# A minibinder on the helical surface of a bacterial transaldolase

The binder covered a mostly helical surface of a bacterial transaldolase. Two tryptophans and a proline gave this patch a hydrophobic core, while two arginines and a glutamate offered charged partners.

Target sequence: MRLYLDSADRAALEPLLETGVFYGITTNPSVLRTAGVRPSGFVPFADWALGKGARELYFQAWGENTRALYEWGKTLAGISTRVVVKLPATREGLEAAQRLAAEGIRICITAVYAPFQALLAAAVNAAYVAPYLGRMNDAGRDGLGAIQQMAAALKATGSATEILAASVRSSEDLTRLATHGVRCVTLAPAVAATLFQEPLTLKATQVFEAAAKELEP

The starting design was a minibinder of 64 residues, with two helices joined by a loop.

Starting sequence: SLTEEEKEAEIQELKRNYKKLKILPIKAASSSDDDDDVEKARAQLMKNIMQWMMEDIEKVRNAQ

In silico complex, binder last:
Amino acid sequence: MRLYLDSADRAALEPLLETGVFYGITTNPSVLRTAGVRPSGFVPFADWALGKGARELYFQAWGENTRALYEWGKTLAGISTRVVVKLPATREGLEAAQRLAAEGIRICITAVYAPFQALLAAAVNAAYVAPYLGRMNDAGRDGLGAIQQMAAALKATGSATEILAASVRSSEDLTRLATHGVRCVTLAPAVAATLFQEPLTLKATQVFEAAAKELEP
Amino acid sequence: SLTEEEKEAEIQELKRNYKKLKILPIKAASSSDDDDDVEKARAQLMKNIMQWMMEDIEKVRNAQ
Repeated sequence: MRLYLDSADRAALEPLLETGVFYGITTNPSVLRTAGVRPSGFVPFADWALGKGARELYFQAWGENTRALYEWGKTLAGISTRVVVKLPATREGLEAAQRLAAEGIRICITAVYAPFQALLAAAVNAAYVAPYLGRMNDAGRDGLGAIQQMAAALKATGSATEILAASVRSSEDLTRLATHGVRCVTLAPAVAATLFQEPLTLKATQVFEAAAKELEP
Repeated sequence: SLTEEEKEAEIQELKRNYKKLKILPIKAASSSDDDDDVEKARAQLMKNIMQWMMEDIEKVRNAQ
């Protein structure tokens, strides 16, 4: 399984990247805005993140139509060969994605809520499809069940498209997603930090450290 | 607060970073390209990026 961090905040990202647990970083316009990262900062942020060991970076293209999405997406892909370009599961987003994928650019279809949208991502040869687990649940849907259907449908049709689950709000959902065949998950830094806070592990470690002190001369 | 010299250095850094997105205009012979819609979309992206750069520069110049 590949774990990602969903943020553009370097101060939050750096200690988590240093653990070696996280494969890469996902962004979107909202997390970039929150971190104060404007387009002038995209290349410096990418250089910083890759220098910290991130193996993949996700930037979302935006634009009023297919051609605008395509041109901005192509520019974003030019930042680094490790960039994956995110595009929404709209008609225009899928049209731009198909053209970019045909040029060898890795695509993630994002803002996904319905199981059939995983098949649309596969049809345009997207490398990833990103369903929004927590936002599905907020809308009164069974987000985990929907993602399970996506995984089953992609497997049954022999697609190479992988699910990258987003809007994942707990470490418990991480394990549940893995049991349904999800191999990529992105977590906000606050959620990612909880991965290192298992109370029984922390308590046992304190006991071991105390015992080790008794062994020292 | 930044000095005028520090503001100018920051403005030059902004210009360099926008150029790394390959967003500055490149004059090309349009007669060799029959896809007018691609050229229009690229021109609009260049306009957008120029506007973003000018807004960022203005914020630096107006910083207290």

The structures and outcomes described here all came from computation, and none was measured.

On the binder's first helix, Asn17, Tyr18, Lys20 and Leu21 lay along the target stretch from Pro39 to Pro44. On the second, Leu45 rested against target Glu71 and Trp72, and Trp52 against target Pro39, Trp62 and Trp72. Binder Asp37, Arg42 and Asp56 formed salt bridges with target Arg67, Glu71 and Arg38, respectively.

Every mutation was in the binder. Each mutant was built from and compared with the template, meaning the best design up to that point.

## The second helix at target Arg67 and Glu71

Asp37Glu/Arg42Phe, compared with the starting template, was predicted to reduce affinity. Both new side chains stayed against their target partners, Arg67 and Glu71, but both salt bridges disappeared. This mutant alone could not show which mutation mattered.

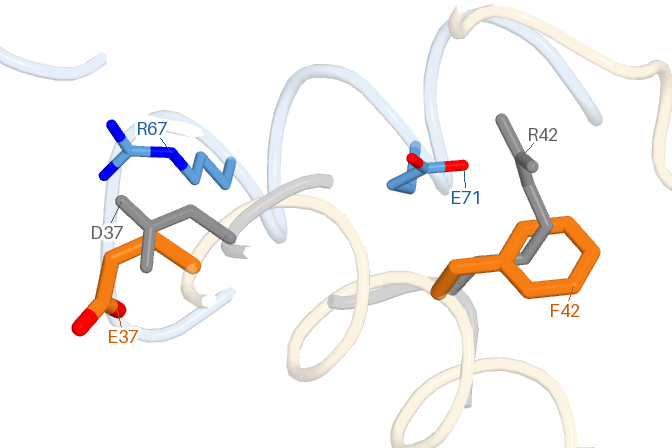
Asp37Glu/Arg42Phe beside target Arg67 and Glu71, with old side chains in gray, new ones in orange and target residues in blue. Only one of the repeated predictions is pictured each time, with dashes for its possible hydrogen bonds; the discussion ignores those that don't recur across predictions.

Asp37Glu/Met54Ala left the modelled interaction about as strong as before and was not kept. Position 54, on the second helix, had no lasting contact with the target as either residue. Glu37 again touched target Arg67 without a salt bridge, suggesting that this charge pair contributed little.

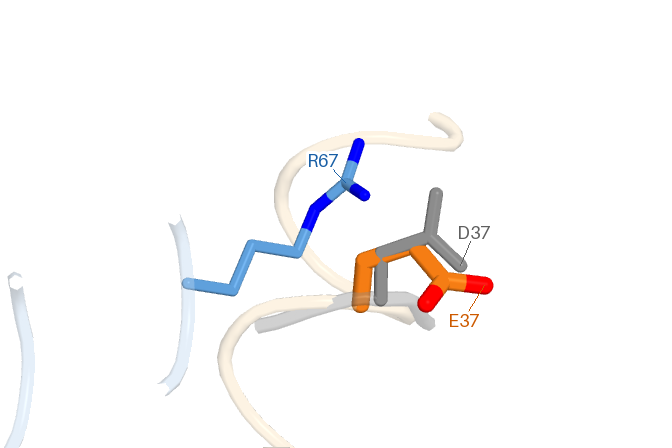
Asp37Glu beside target Arg67.

For Ser30Ala/Asp37Glu, the computed change in binding was negligible, and the template stayed. Neither serine nor alanine at position 30, on the first helix, engaged the target steadily, and Glu37 behaved as before. Binder Leu24 picked up contacts with target Thr75 and Gly78, with no evident net benefit.

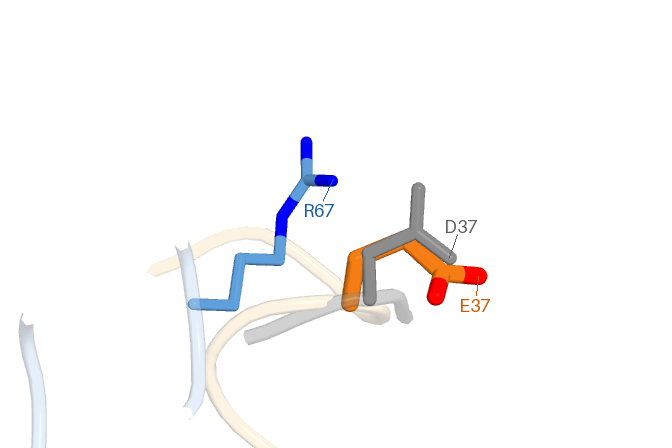
Asp37Glu next to target Arg67.

## Polar contacts along both helices

Asn17Val/Ile23Lys was predicted to reduce affinity sharply. Valine still lay against target Ser40 and Pro44, while lysine lost the light touch that Ile23 had made on target Thr75. Binder Tyr18 gained a hydrogen bond to the backbone of target Ser40, and binder Leu24 met target Thr75 and Gly78. However, binder Leu21 left target Ile79, and binder Arg42 lost its salt bridge. The cost could not be assigned to either mutation.

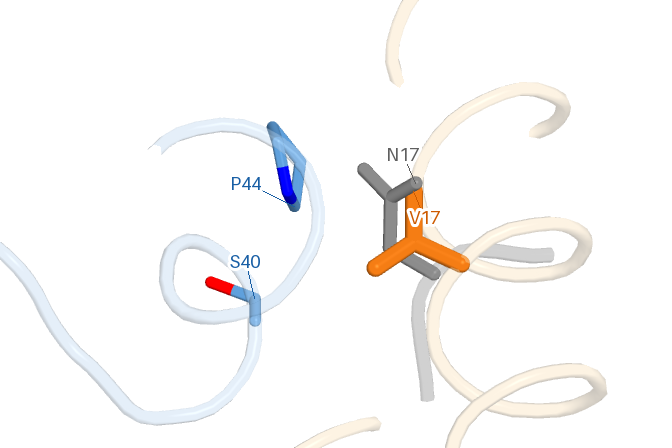
Asn17Val beside target Ser40 and Pro44.

Asp37Glu alone left the predicted strength of the interaction essentially unchanged and was not adopted. Glutamate, one methylene longer, kept the charge and the contact with target Arg67, and the missing salt bridge again appeared dispensable.

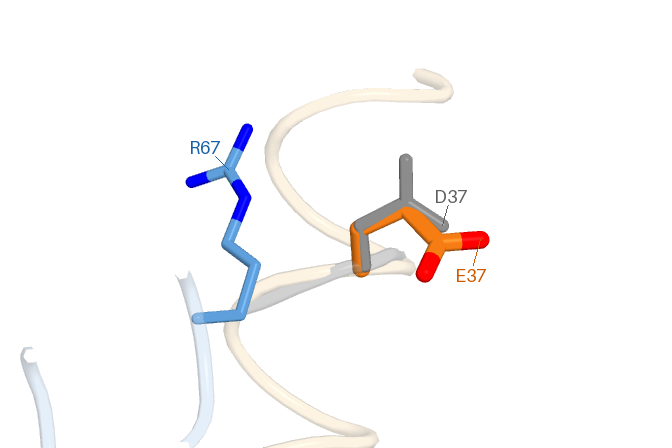
Asp37Glu with target Arg67.

For Asn17Asp, computed binding decreased. Aspartate is close to asparagine in shape and touched the same target residues, Ser40 and Pro44, so the contacts did not explain the loss. Possibly a charge was harder to accommodate there than a neutral amide.

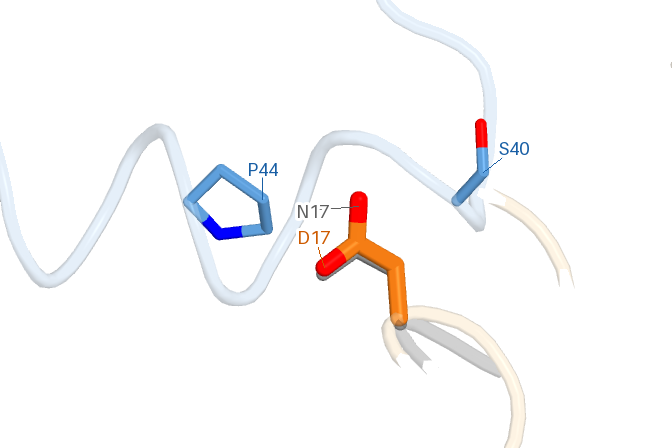
Asn17Asp beside target Ser40 and Pro44.

Arg42Phe alone was predicted to lower affinity relative to the template. Arginine had packed against target Glu71 and paired with its charge, whereas phenylalanine only grazed it. A nonpolar ring was probably a poor neighbour for that carboxylate, which could also account for the first mutant's result.

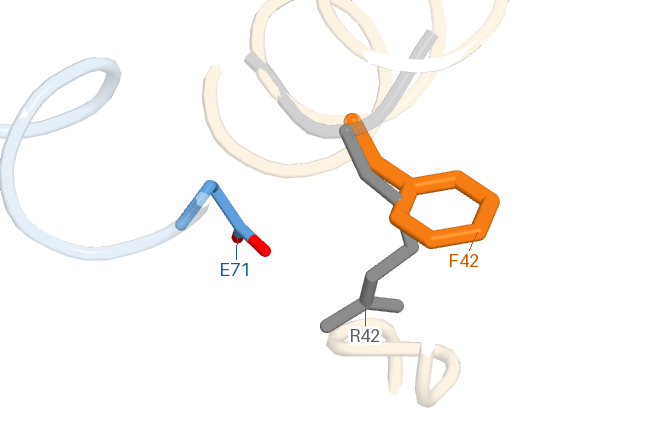
Arg42Phe beside target Glu71.

## Packing across the two-helix face

Pro25Phe strengthened the modelled interaction and became the new template. Proline had made no steady target contact, and phenylalanine only brushed target Thr75. The larger changes were nearby: binder Leu24 settled against target Gly78 and Ile79 as binder Leu21 released the latter, and the backbone of binder Ala28 formed a hydrogen bond with target Lys74. Proline lacks the backbone amide hydrogen that a regular helix uses, so removing it may have let the first helix sit better on the target.

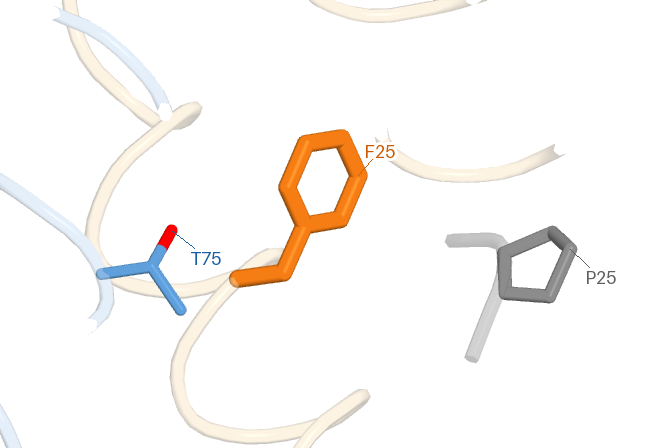
Pro25Phe near target Thr75, with the old binder laid onto the new pose.

For Asn17Phe/Arg42His, computed binding fell steeply. The mutant could not be placed reliably on the target, so no new contacts could be read. A bulky ring may have fitted poorly by target Ser40 and Pro44, and histidine may have served target Glu71 less well than arginine, but these effects could not be separated.

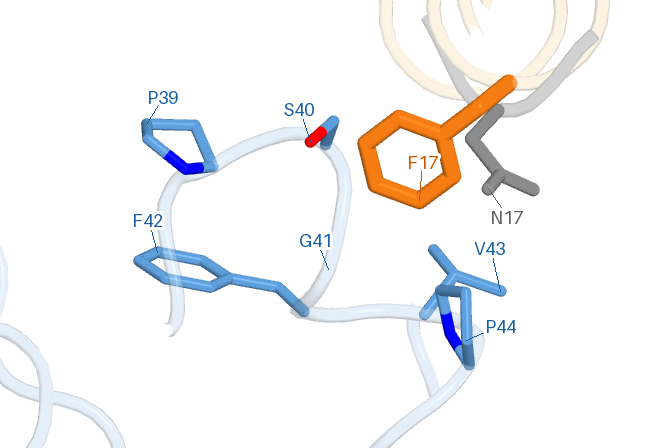
Asn17Phe by target residues Pro39 through Pro44, with the mutant laid onto the template's pose.

Ala28Ile, compared with the template, was predicted to reduce affinity. Isoleucine touched target Glu71, Lys74 and Thr75, where alanine had touched only Lys74, but the backbone hydrogen bond to that lysine vanished. The branched side chain may have prevented a close approach that was worth more than the extra packing.

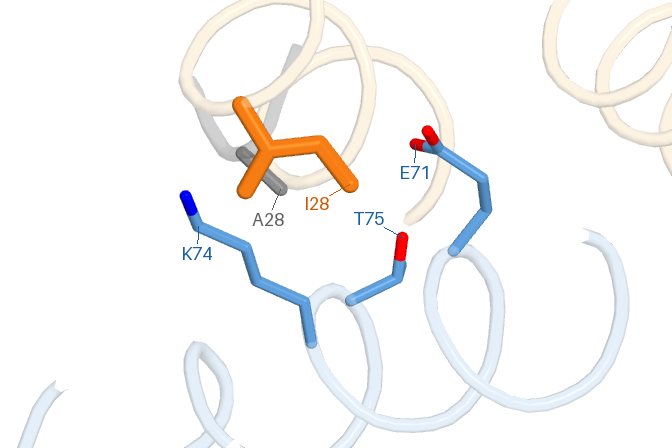
Ala28Ile among target Glu71, Lys74 and Thr75.

Ala41Gln/Leu45Pro greatly weakened the modelled interaction. Glutamine lost alanine's contact with target Arg67, and proline gave up target Trp72 and scarcely reached Glu71. Binder Arg42 parted from target Glu71, and binder Ala28 lost its hydrogen bond. New contacts, from binder Phe25 to target Glu71 and binder Ser31 to target Tyr70, did not compensate. A proline replacing a well-packed leucine within a helix was a plausible cause, although it was not tested alone.

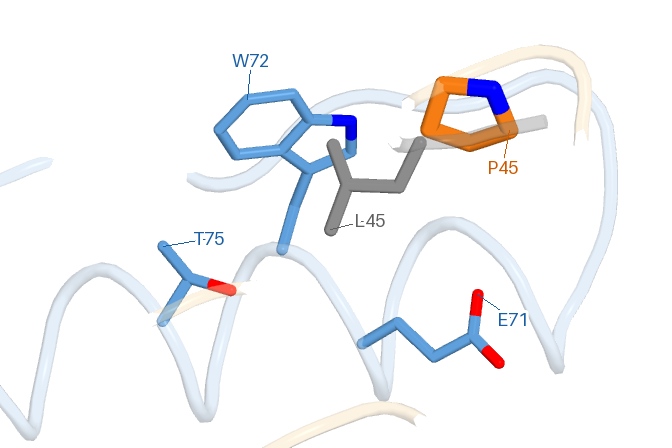
Leu45Pro beside target Glu71, Trp72 and Thr75.

## The connecting loop and its flanks

For Asp37Glu on the Phe25 template, predicted binding hardly changed, and the mutation was not kept. Aspartate only skimmed target Arg67 in this background. Glutamate made fuller contact, apparently to little effect.

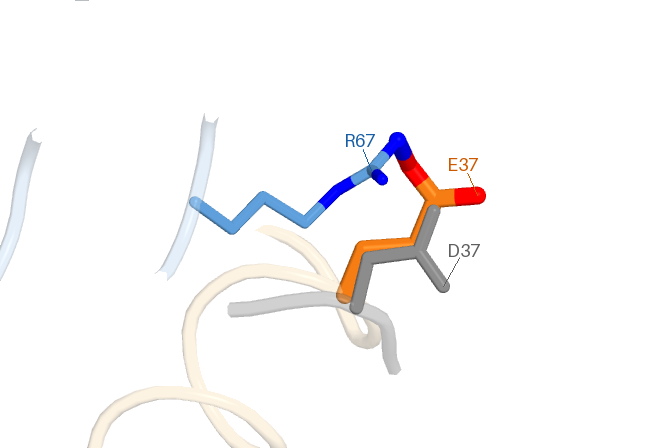
Asp37Glu alongside target Arg67.

Ser31Thr was predicted to preserve affinity, so the template stood. At the end of the first helix, threonine formed a hydrogen bond with target Lys74, which serine had only just reached. Such a bond may gain little when it replaces bonds to water.

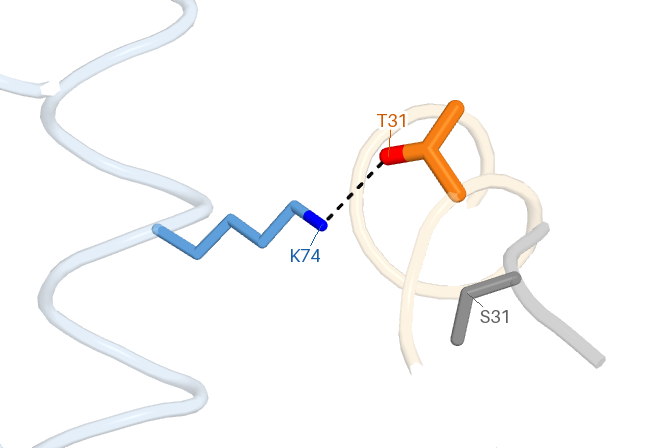
Ser31Thr beside target Lys74.

Asp33Pro/Arg42Gln strengthened the predicted interaction, and both mutations joined the template. In the loop, Pro33 packed against target Tyr70, where aspartate had made no lasting contact. Gln42 stayed against target Glu71 without a salt bridge, and binder Ser32 gained a hydrogen bond to that glutamate. Binder Asp35 lost a salt bridge with target Arg67. Proline may have steadied the loop while glutamine remained a suitable polar neighbour for the glutamate, but neither could be credited alone.

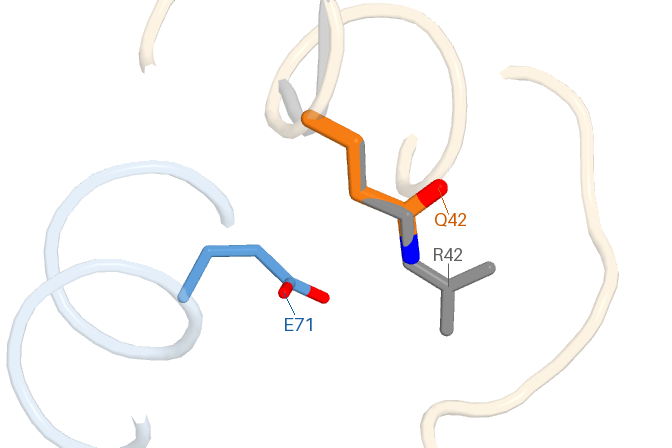
Arg42Gln beside target Glu71.

For Ser31Thr on this template, computed binding stayed about level, and serine was retained. It already made both backbone and side-chain hydrogen bonds with target Lys74, and threonine simply reproduced them.

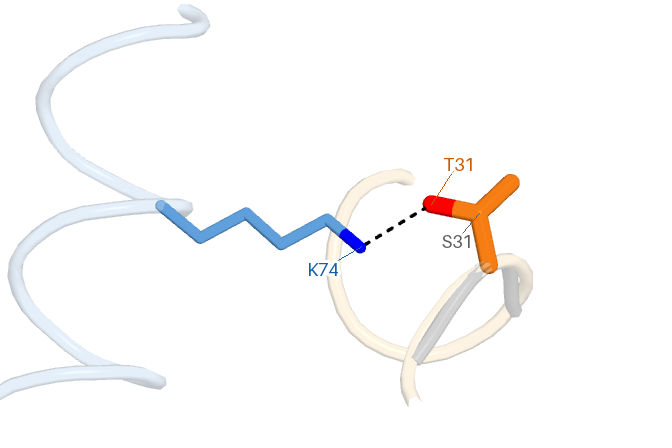
Ser31Thr next to target Lys74.

## The whole interface

The best design was Pro25Phe/Asp33Pro/Arg42Gln. It was predicted to bind far better than the starting design, and its interface was modelled with confidence.

Final sequence: SLTEEEKEAEIQELKRNYKKLKILFIKAASSSPDDDDVEKAQAQLMKNIMQWMMEDIEKVRNAQ

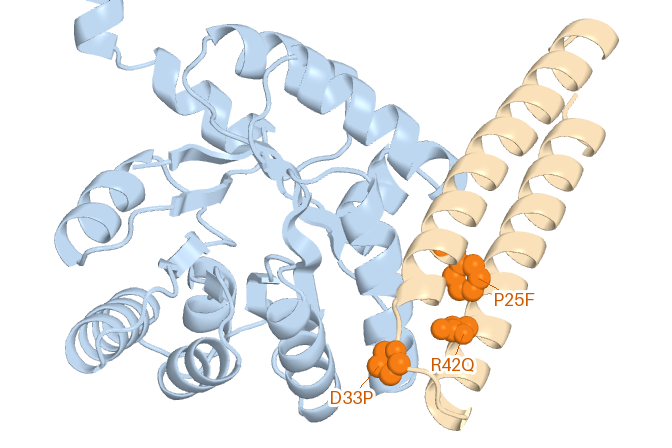
The final complex, with the target in pale blue, the binder in pale orange and the side chains changed by Pro25Phe/Asp33Pro/Arg42Gln as orange spheres.

The predictions favored a binder with hydrophobic side chains at the centre: Leu21, Leu45 and Trp52 around target Trp72, and Leu24 against target Gly78 and Ile79. Binder Tyr18 and Lys20 covered target Pro39, Ser40 and Val43, while acidic Glu55 and Asp56 paired with target Arg38. None of these binder positions was mutated alone, so their roles were inferred mainly from the structures.

Among the binder positions explored, the predictions favored asparagine at 17, phenylalanine over proline at 25 and a small alanine at 28. They also favored a loop proline at 33, facing target Tyr70, together with a polar glutamine at 42, facing target Glu71. Either serine or threonine suited position 31, and either acid suited 37. They disfavored aspartate at 17, isoleucine at 28 and phenylalanine at 42, as well as the double mutants that placed a hydrophobic residue at 17 or a proline at 45 within the second helix.